# Editing a minibinder against a Phd/YefM antitoxin

The target was a type II toxin-antitoxin system Phd/YefM family antitoxin from Pseudomonadota.

Target sequence: MSSLTAPAAEHMVTASDLVRHFGLWQERASRAPIYILHRGRPRLVLVSVETMNALCAIPSDPPDRAFLSAEAITATQLLDNVRDIVLLADRETTILASSRTARAHFGQIVTPGAPVDTITPPPSRALLAGAMRRVGNSGIGESLTLPSAARAGRMLALRIEPIGDGTGIFAEDVTP

Starting binder: SSFYIILDLSEFFDGKLSKEEIKSLINFFLKIVEELSKEYNISFDPEPEKKDKNLRAFAKGSYN

Here is the predicted structure of the unmutated complex.
């Protein structure tokens, strides 16, 4: 619970202003944490590496629970009968369910609750996350080919389709 | 020139945030990471160190 002290207004920023003036906000973050507002509330924090190192030195006793739901467990059971690499993700691009073939290819990367963009190496993650966001917002499917994070040298042809409130990702290994 | 963006999930485990609010926050976090990557040629490592607690999500940004 961190509601004891509200941040000063000069240390609060909207996402739009953060992106437009990021150099300014990064410099200010070197002196004090900068709080990023979501729907008017401070929900994210921009910090310097020095501040982060200080925060990591503080012990924490959280429960080690993944973001799992009954729907994710049920969808995983249904996908176990699919031979293809299939991932279901929510609107926030968090994995809800993965097919048995997806788990065989990616291992723990595709555990429900994990971010979906980790299925590709870092240089491609922004492209995948952007495509998923566009599909979720537009309702129009997209295709792209990206390297696999789990198997070096493997290329995956991805189809990203809107499914309910989220997306489905259908992958095929297309390595020559 | 490196920095972090932190999403604190402790309110979810305390029951103060609904499932809808958590989903919205994760999407917001990912959107900011995406826009900064495109606009400033910044690379992000979402979990650069796995020694930290499960109640916080981290993205470490570095300029290329």
């Amino acid at each position: 619970m961190s509601s004891l002290t509200a941040p000063a207004a000069e240390h609060m920023v909207t996402a739009s202003d953060l992106v437009r003036h990021f150099g300014l906000w990064q410099e200010r973050a070197s002196r004090a944490p900068i709080y990023i507002l979501h729907r008017g509330r401070p929900r994210l924090v921009l910090v310097s590496v020095e501040t982060m190192n200080a925060l990591c030195a503080i012990p924490s006793d959280p429960p080690d629970r993944a973001f799992l739901s009954a729907e994710a467990i049920t969808a995983t059971q249904l996908l176990d009968n699919v031979r293809d690499i299939v991932l279901l993700a929510d609107r926030e691009t968090t994995i809800l369910a993965s097919s048995r073939t997806a788990r065989a290819h990616f291992g723990q990367i595709v555990t429900p609750g994990a971010p979906v963009d980790t299925i590709t190496p870092p240089p491609s993650r922004a492209l995948l996350a952007g495509a998923m966001r566009r599909v979720g917002n537009s309702g129009i499917g997209e295709s792209l080919t990206l390297p696999s994070a789990a198997r070096a040298g493997r290329m995956l042809a991805l189809r990203i389709e809107p499914i309910g409130d989220g997306t489905g990702i259908f992958a095929e290994d297309v390595t020559p | 020139s490196s920095f972090y963006i932190i999403l604190d999930l402790s309110e979810f485990f305390d029951g103060k945030l609904s499932k809808e609010e958590i989903k919205s926050l994760i999407n917001f976090f990912l959107k900011i990471v995406e826009e900064l990557s495109k606009e400033y040629n910044i690379s992000f490592d979402p979990e650069p160190e796995k020694k930290d607690k499960n109640l916080r999500a981290f993205a470490k940004g570095s300029y290329n």

All structures and binding changes described here were computed predictions, not laboratory measurements.

## Y40D+D45I

The predicted binding outcome for Y40D+D45I, compared with the starting design, was a loss. Binder Tyr40, in the second helix, had rested against target Val19 and Phe22 and hydrogen-bonded to the backbone of Val19, Arg20 and Phe22. The short, charged aspartate kept none of this, while position 45 in the binder's second strand held no steady contact either way. The binder also shifted, and its Phe3 and Tyr63 lost target Gln26.

Removing the tyrosine was the likelier cause, although neither edit was tested alone. The starting sequence remained the working design.

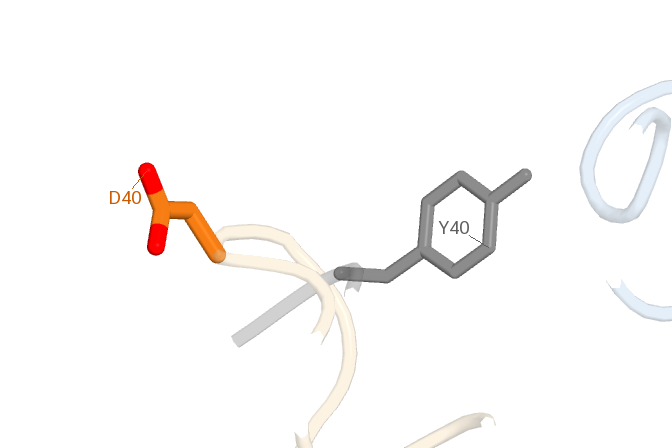
Y40D, with the old side chain in gray and the new in orange; target residues, blue in close-ups, are too distant to appear here. Here and below, any dashes link polar atoms that lie close in one sampled model; a bond that most other predictions lack is treated as absent in the text.

## P46A+N54L

With P46A+N54L included, the binder was expected to track the working design closely. Neither proline nor alanine at binder position 46, in the second strand, engaged the target. In a binder loop, Leu54 only grazed target Ile73, where asparagine had made no lasting contact. Neither edit was kept.

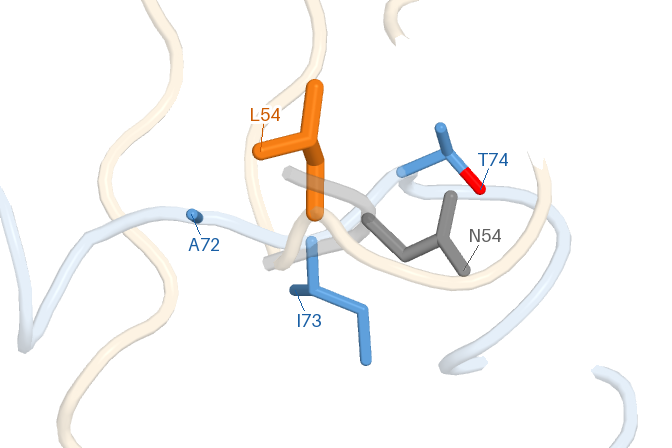
N54L beside target Ala72, Ile73 and Thr74.

## N27H

Against the target, the N27H form was modelled on a par with the working design. Neither side chain at this site in the binder's second helix found a steady partner, which fitted the result. Asparagine stayed.

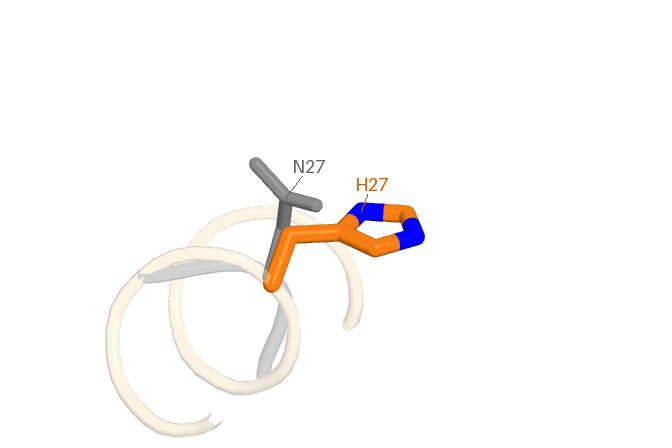
N27H, with no target residue near enough to draw.

## S24D+D52G

For S24D+D52G, the computed outcome relative to the working design was a gain. Binder Ser24, in the second helix, had hydrogen-bonded to target His38. Aspartate preserved that bond, packed against the histidine and added a salt bridge to target Arg39. In a binder loop, Gly52 brushed target Arg65 and Phe67, whereas Asp52 had lacked a stable contact. The pose moved, and binder Leu25 left target His38.

Pairing a carboxylate with arginine plausibly helped, though the glycine could also have contributed. Both edits entered the working design.

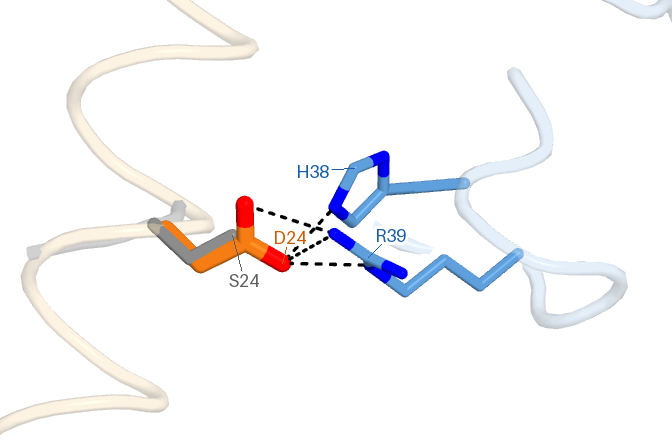
S24D with target His38 and Arg39.

## I6N+R56L

A binder carrying I6N+R56L was predicted to stay level with the working design. Like isoleucine, Asn6 in the binder's first strand contacted target Met52 and formed a backbone hydrogen bond with target Val45, a bond that needs no particular side chain. In the binder's third strand, Leu56 settled against target Met52, replacing arginine's glancing contacts with target Phe67 and Leu68. The extra packing brought no evident benefit, and the candidate was set aside.

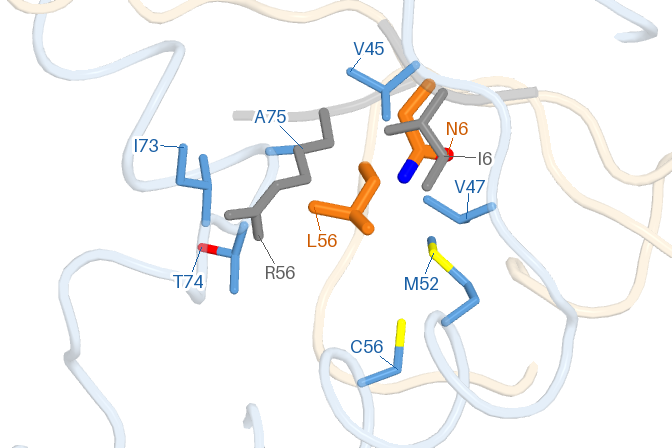
I6N+R56L among target residues including Val45, Val47 and Met52.

## E47F

The E47F form performed about as well as the working design in the predictions. Glu47, in the binder's second strand, had no steady partner. Phenylalanine reached target Ile163, and binder Phe12 met target Asn81 in the shifted pose. These added contacts did not translate into an advantage, so glutamate stayed.

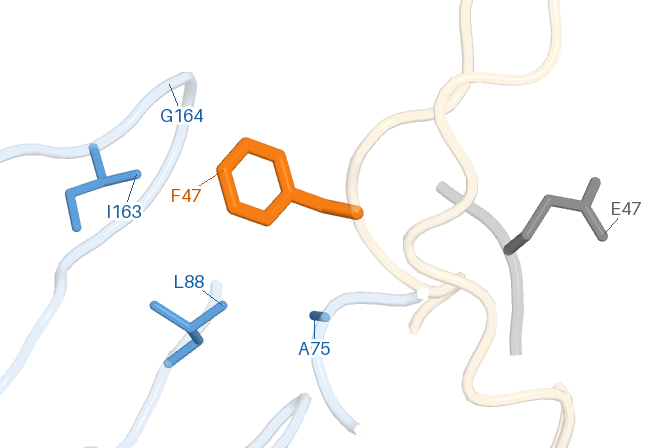
E47F near target Ala75, Leu88, Ile163 and Gly164.

## I5D+E39F

The predicted result of I5D+E39F, set against the working design, was a large loss. Binder Ile5, in the first strand, had packed against target Leu44, and binder Glu39, in the second helix, against target Val19. The candidate could not be placed reliably, so its contacts were unknown.

Forcing a charge against leucine may have disrupted the strand pairing, but the bulky phenylalanine could not be excluded as a cause. Both edits were dropped.

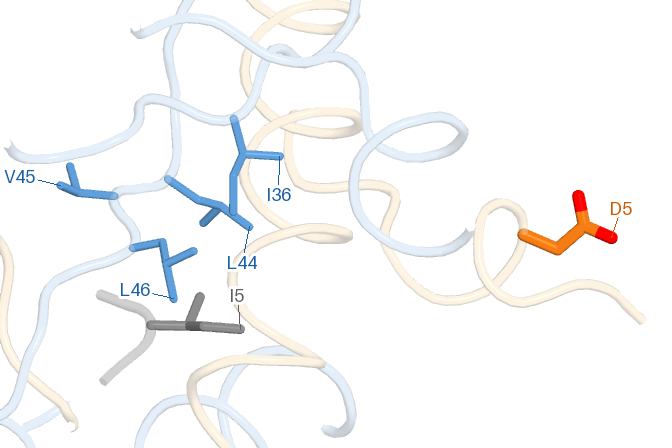
I5D laid onto the earlier design's pose, beside target Ile36, Leu44, Val45 and Leu46.

## F13L+N27D

With F13L+N27D in place, the binder was expected to match the working design. Leu13, in the binder's first helix, leaned on target Glu71, where phenylalanine had made no consistent contact. Binder position 27 remained unengaged, and binder Ile32 gained target Leu44 as the pose moved. Neither edit was carried forward.

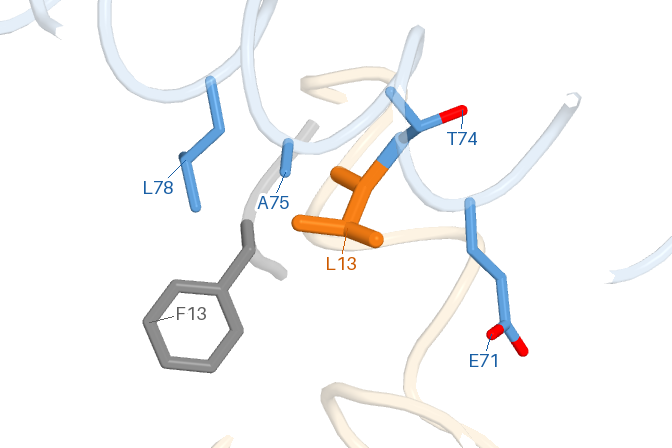
F13L near target Glu71, Thr74, Ala75 and Leu78.

## E20D

Against the target, the E20D form was computed to perform much like the working design. The edit shortened an acidic side chain in the binder's second helix, and neither version held a target contact. The working design was unchanged.

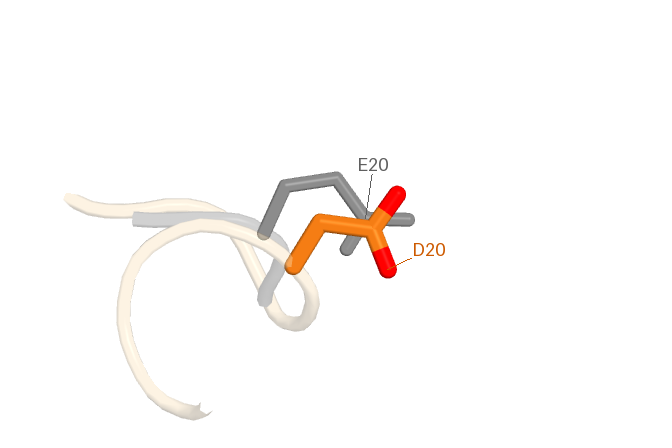
E20D, with no target residue within drawing distance.

## K50R

The modelled outcome for K50R, with the working design as the reference, was a wash. In a binder loop, Lys50 had lain against target Cys56 and Phe67. Arginine kept Cys56, traded Phe67 for target Met52 and hydrogen-bonded to target Asn53. The charge was conserved and the exchange apparently even, so lysine stayed.

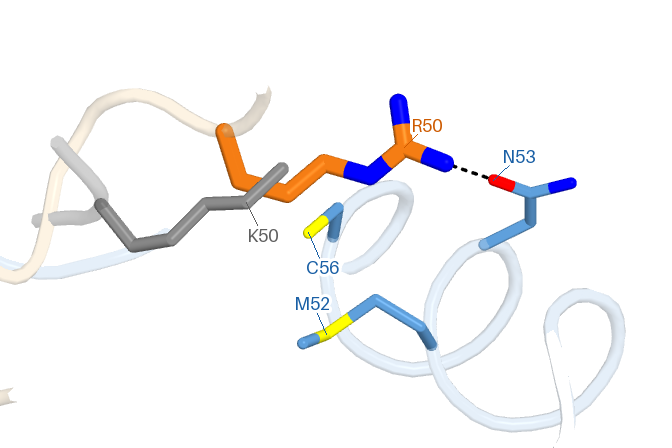
K50R with target Met52, Asn53 and Cys56.

## P46I

With P46I included, the binder was predicted to outbind the working design by a wide margin. Pro46, in the binder's second strand, had no steady contact, and isoleucine only skimmed target Val82, Ser99 and Arg100. The pose shifted, bringing binder Ile32 against target Leu44.

These light contacts hardly explained so large a gain. Branched isoleucine favors strand geometry and may have steadied this segment. Removing proline seemed insufficient by itself, since alanine, tried alongside N54L, had changed little. P46I joined the working design.

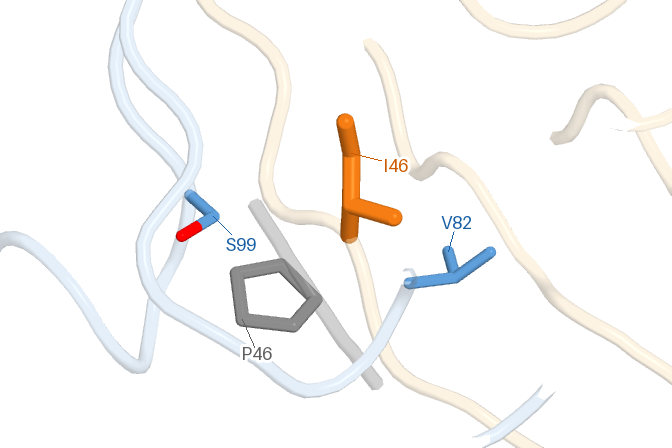
P46I beside target Val82 and Ser99.

## E47F on the Ile46 background

The new E47F form performed worse than the working design in the predictions. By now, binder Glu47 lay against target Arg100 and formed a salt bridge with it. Phenylalanine gave this up for target Ile163 and Phe170, while the binder's second helix gained contacts with target Gln77 and Leu78.

The added packing apparently could not replace the charge pair. That would also explain why the same edit had been neutral earlier, when there was no bridge to lose. Glutamate was retained.

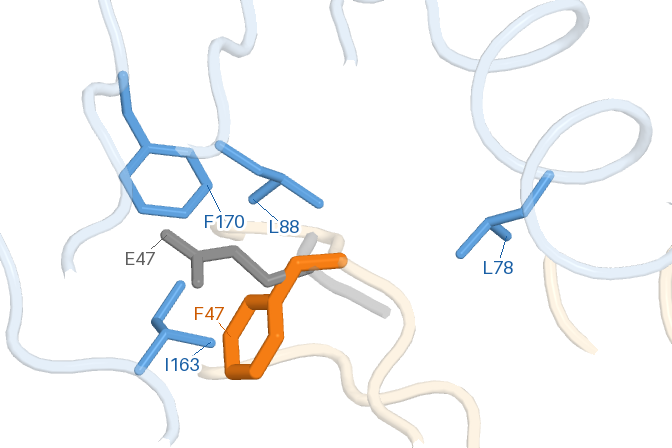
E47F near target Leu78, Leu88, Ile163 and Phe170.

## E34A

For E34A, the predicted outcome against the working design was a loss. Both side chains at this site in the binder's second helix touched target Leu88, and binder Lys31 even gained a contact with target Gly164. The contacts did not account for the result, and the edit was discarded.

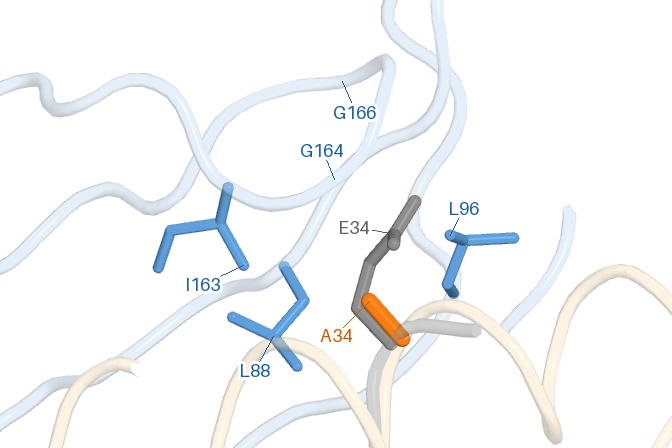
E34A among target residues including Leu88, Leu96 and Gly164.

## L25V

A binder with L25V was expected to follow the working design closely. Valine, in the binder's second helix, rested against target Arg43 as leucine had, suggesting that the smaller hydrophobic group sufficed. Leucine stayed.

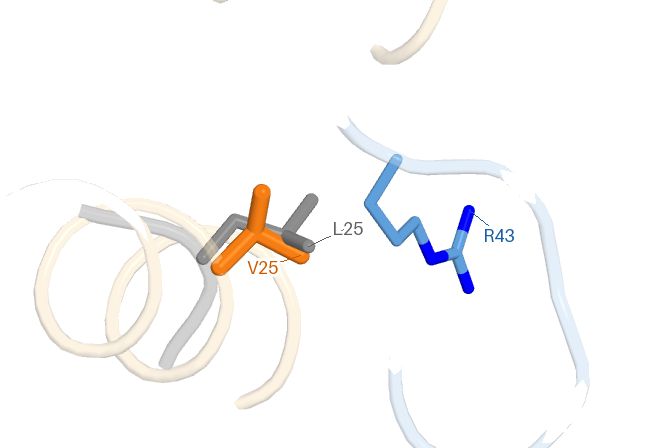
L25V beside target Arg43.

## E34D

Against the target, the E34D form was modelled as comparable to the working design. Binder Asp34 lost glutamate's packing against target Leu88 and just reached target Arg159. In the shifted pose, binder Leu9 and Leu55 gained target Leu78, while binder Ile6 lost target Val47.

Because alanine had kept the Leu88 contact yet fared worse, negative charge may have mattered more than packing here. The edit was not adopted.

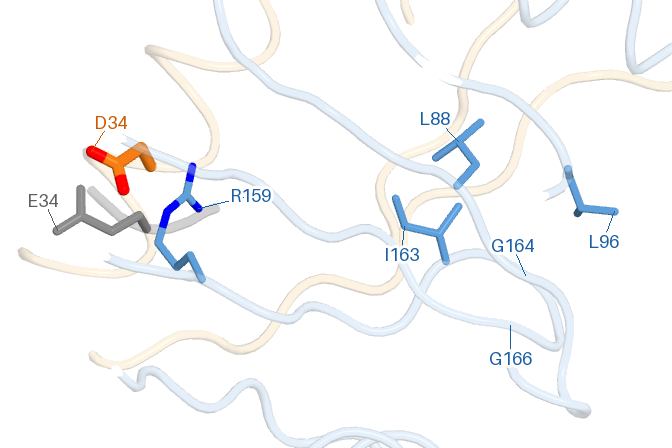
E34D among target residues including Leu88 and Arg159.

## L17Y+D24L

The computed binding outcome for L17Y+D24L, relative to the working design, was a loss. Binder loop position 17 only grazed target Arg43 with either side chain. Binder Leu24, however, gave up aspartate's hydrogen bond and packing with target His38 and its salt bridge with target Arg39. Binder Ile6 also slipped off target Val47.

Losing the polar contacts was the more plausible cause, though the edits were not separated. Neither was kept.

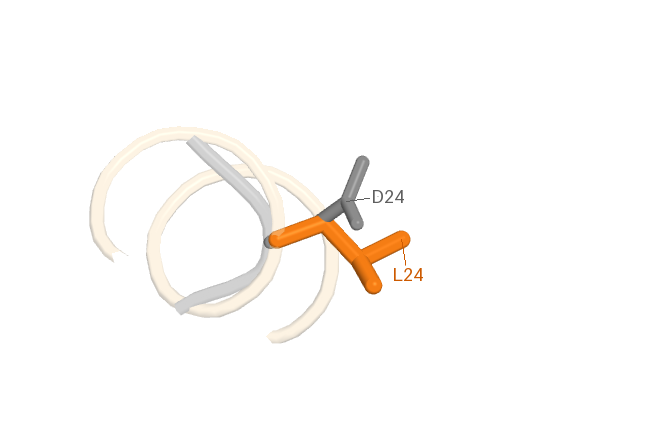
D24L, with no target residue close enough to show.

## F12Y

With F12Y present, the binder was predicted to keep pace with the working design. Phe12, in the binder's first helix, had sat against target Glu71, Ala72 and Ala75, whereas the more polar tyrosine held no steady contact in the shifted pose. The contacts left the lack of a penalty unexplained. Phenylalanine stayed.

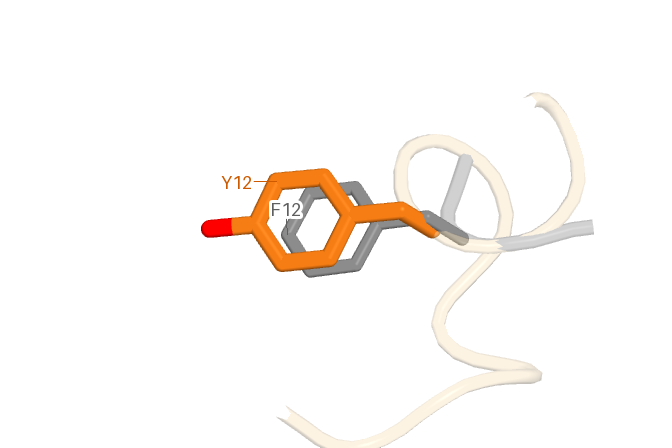
F12Y, with no target residue in drawing range.

## The final design

The best design overall carried S24D+D52G+P46I. It was predicted to bind far better than the starting sequence, and its interface was modelled with confidence.

Final binder: SSFYIILDLSEFFDGKLSKEEIKDLINFFLKIVEELSKEYNISFDIEPEKKGKNLRAFAKGSYN

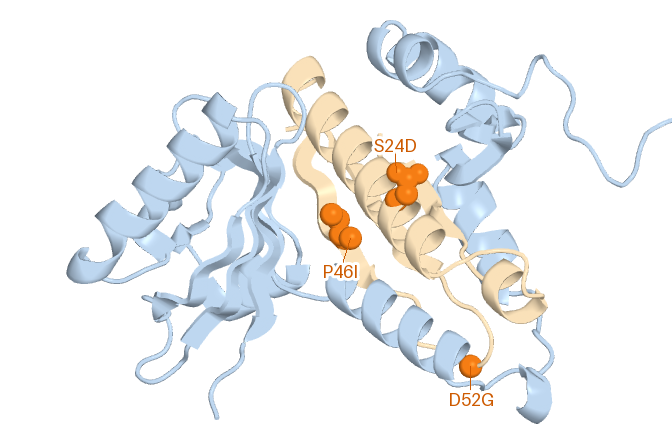
The whole final complex, with the target in pale blue, the binder in pale orange and the side chains changed from the start as orange spheres.

## What the predictions favored

The modelled interface rested on the binder's first strand and second helix. Binder Tyr4 and Ile6 paired with the backbone of target Val47 and Val45, while hydrophobic binder residues Ile5, Leu7, Phe28, Phe29 and Ile32 surrounded target Leu44. Binder Tyr40 supplied both aromatic packing and hydrogen bonding around target Val19 and Phe22.

Around that core, the predictions favored a binder with aspartate at 24, facing target His38 and Arg39, and isoleucine at 46. With Ile46 present, they also favored glutamate at 47, opposite target Arg100, and an acidic residue at binder position 34. Binder Gly52 was carried along without a separate test.

The predictions argued against alanine at binder position 34 and against trading the salt bridges at 24 or 47 for hydrophobic side chains. Aspartate at 5 or 40 also looked unfavorable, although the evidence at 5, 24 and 40 came from paired edits. Extra hydrophobic contact alone was no reliable route to better predicted binding.